User: The target is a Roadblock/LAMTOR2 domain-containing protein from Burkholderiales: MHIENHIKIAAEAVIEKLMADVKGIKAVVISTEDGFEVAARVENTAQVARLSAMASSLAALSAVAGEESQLGNCDNVTIGAANGHLIMLQARHHKVGLIVSVITGKDVIIGQALYFAKLAAKTLQQA
The starting design is an 85-residue minibinder: SDAEEAARLRERLERRFEDFFRETKGLPDVPFDQEFAEALLELFAVMSLKNKERLVERFDRILDNTVISLREQDRRRREEERRRQ

Here is the predicted structure of the unmutated complex.
């Protein structure tokens, strides 16, 4: 793994803060744009590689969709589902593209979760 | 030509997924399946050539890194199980 240690430390710190600020988060995964795990807080650690790969895939497709629609860079994707929400944000660190992926329960207010996830992404971008 | 390059890019993406399915056979929690690859290729067909190139490059890396991560996860799981003995 060639992720710089200070980025990994920052990722672990933003996960802890995000988990504290938003009740009802089921999982947080911070990964590179190319699908490599940086840090995670999940109940089943066997899912981290799967979630990291899915986040990278969704980011790649969303970037294409944004460009084809002339919207520019894609900043986030939000999926509302029967049992909860998936929030994915880009954190464009100058050395490595990162993705913050947050899975919440259905009772979480999506705007609140998105707000705090954006703060986490901003902190990572500046690390 | 653009059509020839698009065809080469499509074939490259198809082969990478075929290799991925072979490389991950028997591993748990594999994220992608044949249905996903087929759907992606349908979307690929309507992209500009520039975006086709970008997508193939992204997915080459995504699939490479996913294989590495799944193998590492499987190794850690086996080590964890041995440590509990």
What is the site like?

Expert: It is mostly a helical stretch of the target from T45 to E68, with nonpolar residues such as A53, A60, L61 and V64. Target E67 and E68 make one end acidic, and a loop adds E33, D34 and F36. The binder faces it with helix 3, part of helix 2 and their adjoining loops. All structures and binding changes here are computed predictions, not measurements. Each variant is built on and compared with the reference, the best design so far.

User: What does R8A/D29N do?

Expert: Binder R8 in helix 1 has no stable target contact, while loop residue D29 rests on target A46 and hydrogen-bonds to Q47. Predicted affinity is essentially unchanged, so the reference stays. N29 keeps the Q47 bond and adds one to the A46 backbone, suggesting that the negative charge is dispensable.

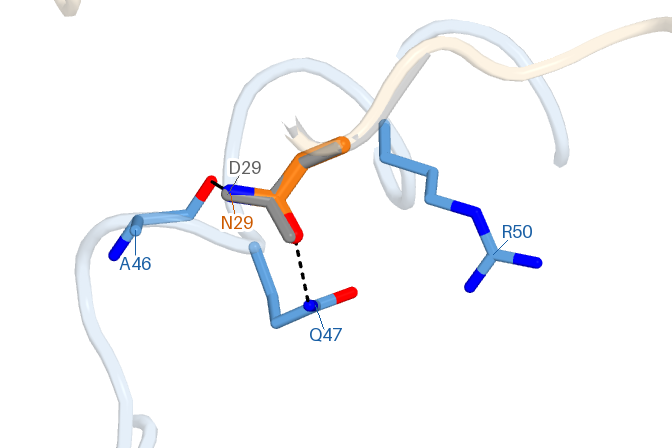
D29N beside target A46, Q47 and R50, with the old side chain gray, the new one orange and target residues blue. Each close-up shows one of several predicted models, with close polar atoms joined by dashes; the text goes by what most predictions agree on, which may be fewer bonds.

User: And L40V/R54E/S69T/Q73E?

Expert: In binder helix 2, L40 touches target L61. In helix 3, R54 forms a salt bridge with target E67, S69 grazes G35, F36 and A49, and Q73 hydrogen-bonds to the backbones of A46 and A49. Predicted affinity decreases. No reliable pose emerges, though repulsion between binder E54 and target E67 could contribute.

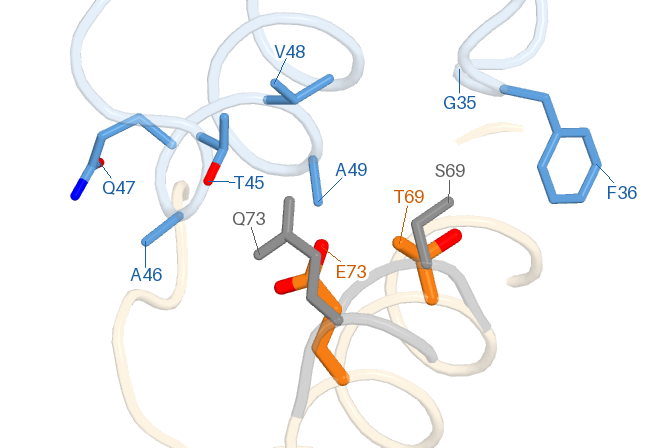
Q73E and S69T near target G35, F36, A46 and A49.

User: What about P31V/L55P/R61E/Q73V?

Expert: Binder loop residue P31 lies against target R50, A53 and M54. In helix 3, L55 skims target A60, L61 and V64, R61 pairs with D34, and Q73 holds A46 and A49. Predicted affinity decreases sharply, and the new contacts are uncertain. Proline may distort the helix, and glutamate may repel target D34.

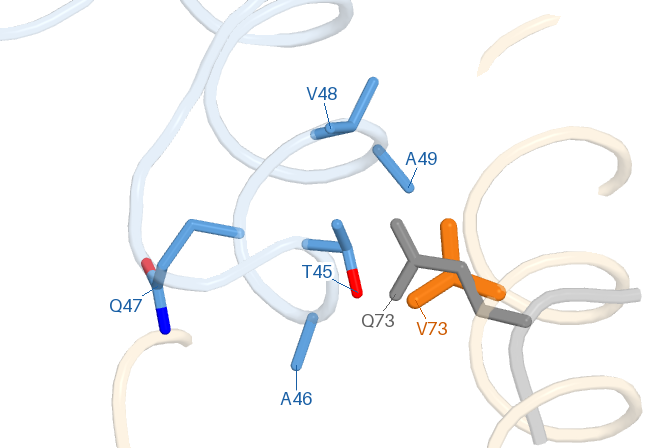
Q73V overlaid on the reference pose, near target T45 through A49.

User: How does N51S/L70K fare?

Expert: Both sit in binder helix 3, where N51 touches target V64 and hydrogen-bonds to E68, and L70 covers target A49. There is a large decrease in predicted affinity, without a dependable pose. Serine may be too short for the hydrogen bond, and lysine may suit the nonpolar alanine poorly.

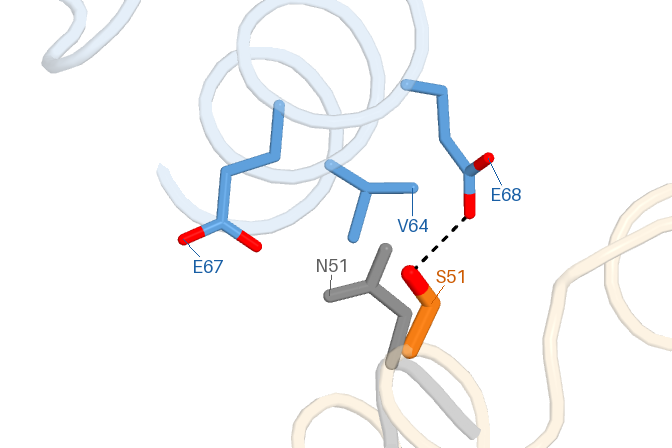
N51S with target V64, E67 and E68.

User: What happens with L55V/Q73I?

Expert: Binder L55 lightly touches target A60, L61 and V64, and Q73 bonds to the target backbone at A46 and A49. This pair decreases predicted affinity. V55 only grazes V64, and I73 rests on A46 without hydrogen bonds. Either the shorter reach or the lost bonds could be responsible.

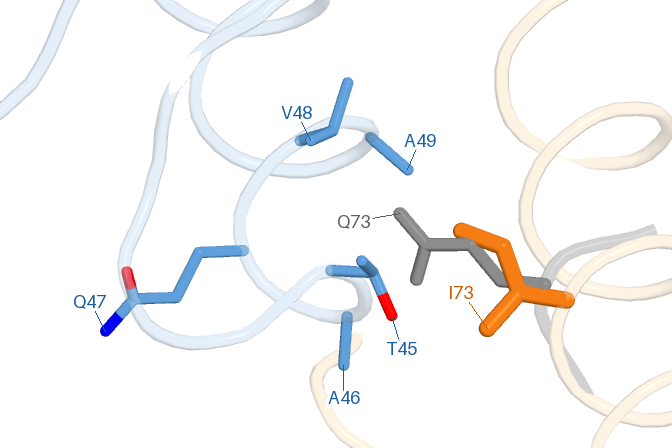
Q73I beside target T45 through A49.

User: And E14K/D29L/L40V/M47L?

Expert: Binder E14 in helix 1 has no lasting contact. D29 meets target A46 and Q47, L40 meets target L61, and loop residue M47 meets target V64. Predicted affinity increases, making this the reference.

Binder L29 lies against A46 and Q47, and L47 against V64 and E68, while K14 and V40 have no steady partner. Elsewhere, binder F36 reaches target L61, S48 adds a hydrogen bond to target E68, and L55 settles onto target A60. Better nonpolar fit is plausible, but no single mutation can be credited.

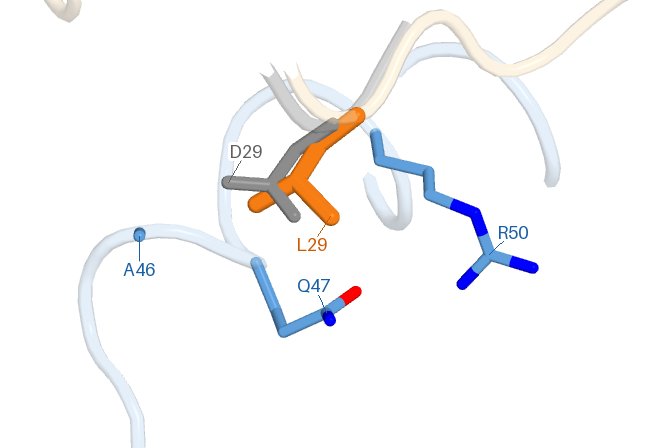
D29L with target A46, Q47 and R50.

User: What does V30S/L43F/R54E/R82G do?

Expert: Binder V30, in a loop, and R82, in helix 3, lack steady contacts. L43 in helix 2 brushes target L61 and V64, and R54 pairs with target E67. The result is a decrease in predicted affinity.

F43 covers target L61, V64 and A65, S30 grazes R50, and E54 touches V64 without the salt bridge. Binder F36 loses target L61, and R58 loses its bond to target E33. These losses may outweigh the added packing.

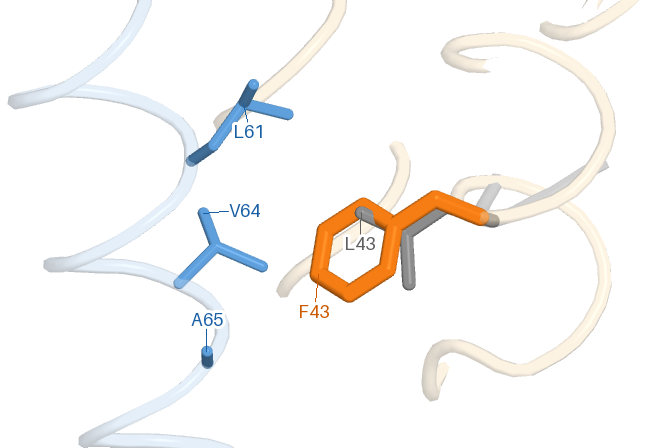
L43F with target L61, V64 and A65.

User: How about F32I/L47F/L55M/L70I?

Expert: In the binder's loops, F32 sits on target A53 and S57, and L47 on V64 and E68. Binder L55 contacts target A60, L61 and V64, and L70 just reaches A49. Predicted affinity decreases greatly, and the binder cannot be placed with confidence. All four stay nonpolar, so shape probably matters somewhere among them.

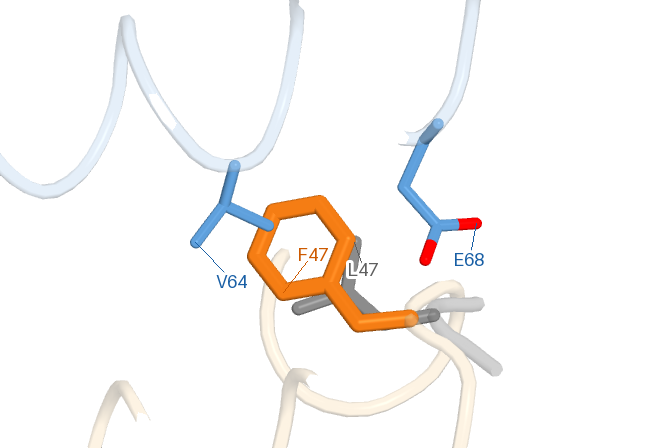
L47F beside target V64 and E68.

User: What comes of R58A/Q73I?

Expert: Binder R58 in helix 3 lies on target A60 and hydrogen-bonds to the E33 backbone, while Q73 bonds to the A46 backbone. Here predicted affinity decreases. A58 only brushes A60, and I73 brushes A46 and A49. Neither side chain can hydrogen-bond, which may explain the loss.

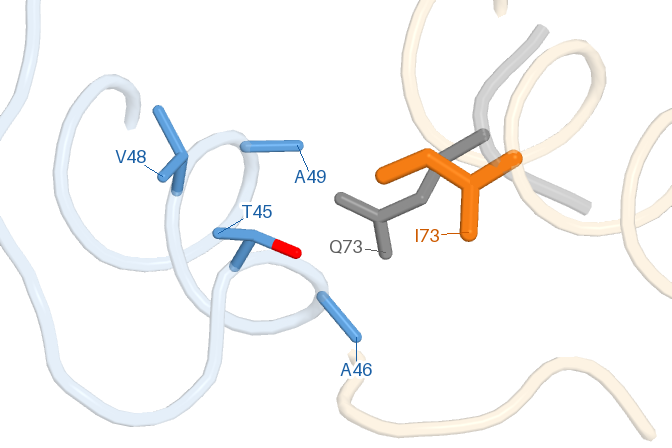
Q73I near target T45, A46, V48 and A49.

User: And N51Y/F59V/R61H/N65V?

Expert: All lie in binder helix 3. N51 bonds to target E68, F59 covers target S57 and L61, R61 forms a salt bridge with target D34, and N65 bonds to that residue's backbone and touches target F36. Predicted affinity decreases steeply. No trustworthy pose remains, but disturbing several polar links while removing an aromatic ring is a likely cause.

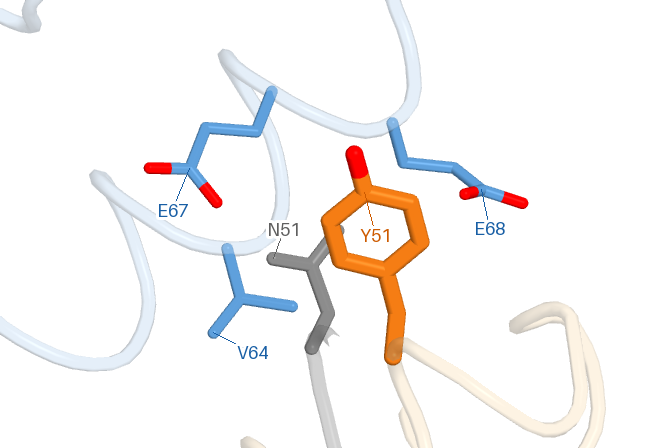
N51Y with target V64, E67 and E68.

User: What about E5L/Q73E?

Expert: Binder E5 in helix 1 has no regular partner, and Q73 touches target A46 and bonds to its backbone. Predicted affinity holds about level, and the reference is kept. L5 stays off the interface, while E73 loses the bond and sits near the like-charged target E37. That hydrogen bond therefore seems nonessential.

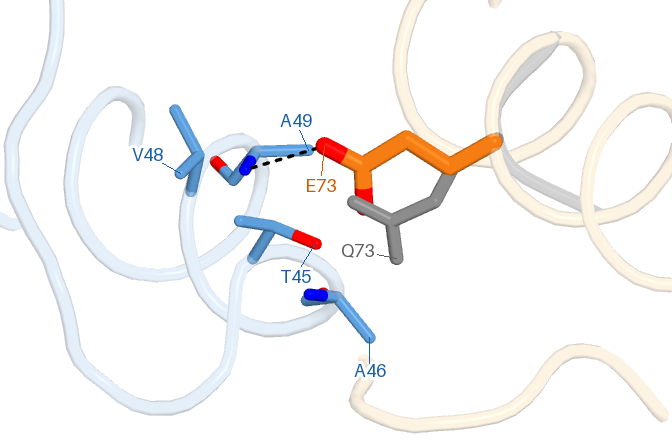
Q73E near target T45, A46, V48 and A49.

User: How does L29S/Q73W compare?

Expert: Binder L29 rests on target A46 and Q47, and Q73 also engages A46. Predicted affinity decreases with this pair. S29 keeps only A46, whereas W73 touches target T45 and A46 and hydrogen-bonds to T45, and binder L70 closes onto A49. Losing the leucine may cost more than these contacts return, or the bulky tryptophan may carry its own cost.

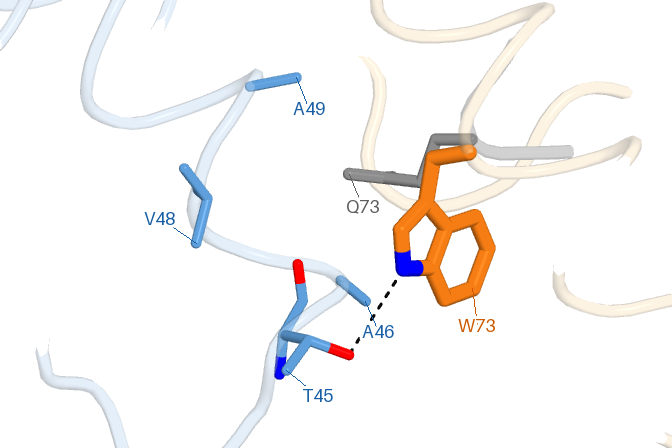
Q73W beside target T45, A46, V48 and A49.

User: What does F36Q/L43H/L47F/I68L do?

Expert: In binder helix 2, F36 touches target L61, and L43 skims L61 and V64. Binder L47 meets target V64 and E68, and I68 in helix 3 grazes the target's own F36. The decrease in predicted affinity is large.

Binder Q36, H43 and L68 make no stable contacts, and F47 keeps the leucine's partners. Binder N51 gains packing against E68, but Q73 releases A46. Polar side chains probably make poor cover for target L61 and V64.

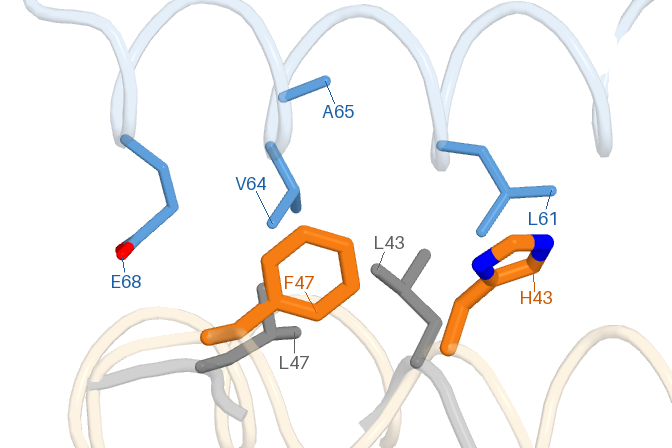
L47F and L43H with target L61, V64, A65 and E68.

User: And L43F/Q73E?

Expert: Binder L43 only just reaches target L61 and V64, and Q73 bonds to the target's A46 backbone. This variant increases predicted affinity and becomes the reference.

F43 spreads over target L61, V64 and A65, while E73 brushes T45 and A46. Binder N51 gains packing on E68, and binder F36 leaves L61. Since Q73E is about neutral alongside E5L, the larger ring is the likelier source of the gain. Its companions in the earlier L43F variant may mask that benefit.

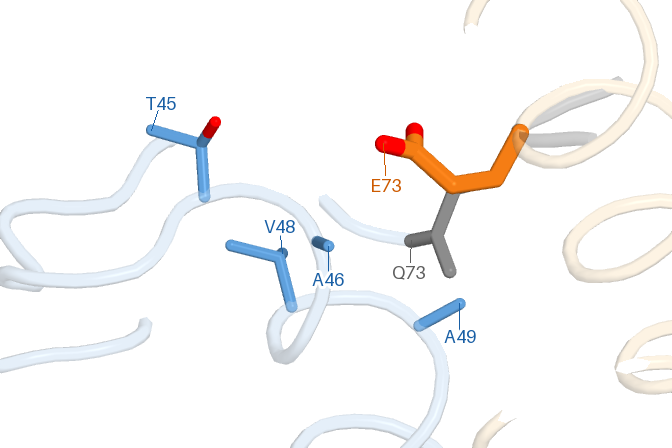
Q73E with target T45, A46, V48 and A49.

User: What happens with L29D/F43L?

Expert: Both restore starting residues. Binder L29 contacts target A46 and Q47, and F43 covers target L61, V64 and A65. Predicted affinity decreases. D29 hydrogen-bonds to Q47, and L43 merely grazes L61. This fits a preference for nonpolar packing, though the two effects cannot be separated.

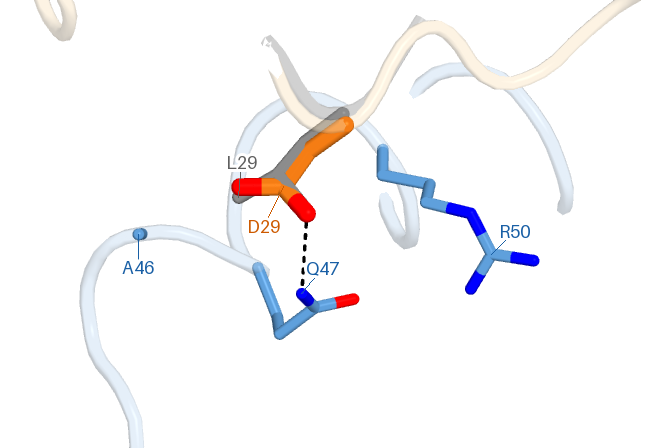
L29D beside target A46, Q47 and R50.

User: How about P28A/V46T?

Expert: Binder loop residue P28 has no steady contact, and V46 in helix 2 lightly touches target E68. Predicted affinity increases, so both mutations join the reference. A28 remains off the target and T46 still only brushes E68, so the contacts do not explain the gain.

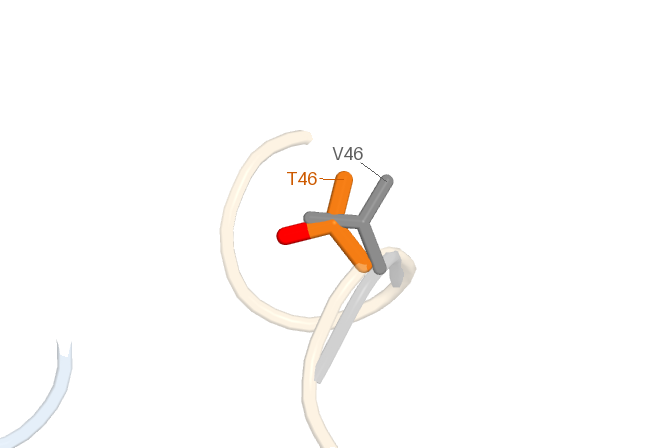
V46T, with no target residue near enough to draw.

User: And R58Y/L70M?

Expert: Binder R58 bonds to the target's E33 backbone and lies on A60, while L70 skims target A49. The pair brings a decrease in predicted affinity. Y58 touches A60 and V64 without the E33 bond, M70 rests on A49, and binder L55 loses target A60 and L61. Tyrosine may both sacrifice a polar anchor and displace its neighbor.

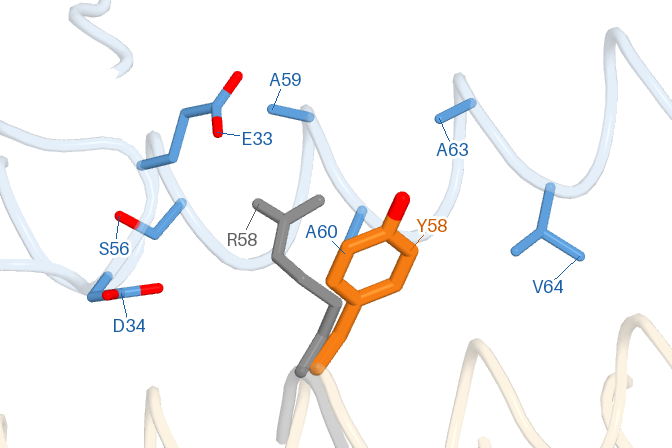
R58Y with target E33, D34, A60 and V64 among the surrounding residues.

User: Which design comes out best, and what does this target want?

Expert: The best carries E14K/P28A/D29L/L40V/L43F/V46T/M47L/Q73E, with a confidently modelled interface and far higher predicted affinity than the start: SDAEEAARLRERLKRRFEDFFRETKGLALVPFDQEFAEAVLEFFATLSLKNKERLVERFDRILDNTVISLREEDRRRREEERRRQ

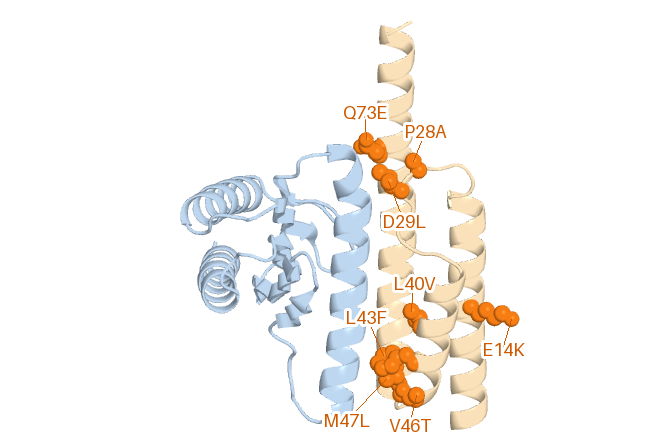
The whole final complex, with the target pale blue, the binder pale orange and side chains that differ from the start as orange spheres.

The predictions favor close nonpolar cover of the target from A60 to A65, supplied by an aromatic ring at binder position 43 together with L47, L55 and F59. Further along, binder L29 covers target A46 and Q47, while P31, F32 and T66 gather around target A53.

They also favor keeping the polar links around that core. Binder S48 and N51 hydrogen-bond to target E68, R58 and N65 bond to the target backbone at E33 and D34, and R61 offers D34 a positive charge. Binder position 73 tolerates glutamine or glutamate.

Predicted affinity is lower in variants that put acids at binder positions 54 or 61, polar residues at 36 and 43, phenylalanine at 47 or proline within helix 3, or that replace N51, L55 or R58. These mutations all come with others, so each is a caution whose individual cost is unknown.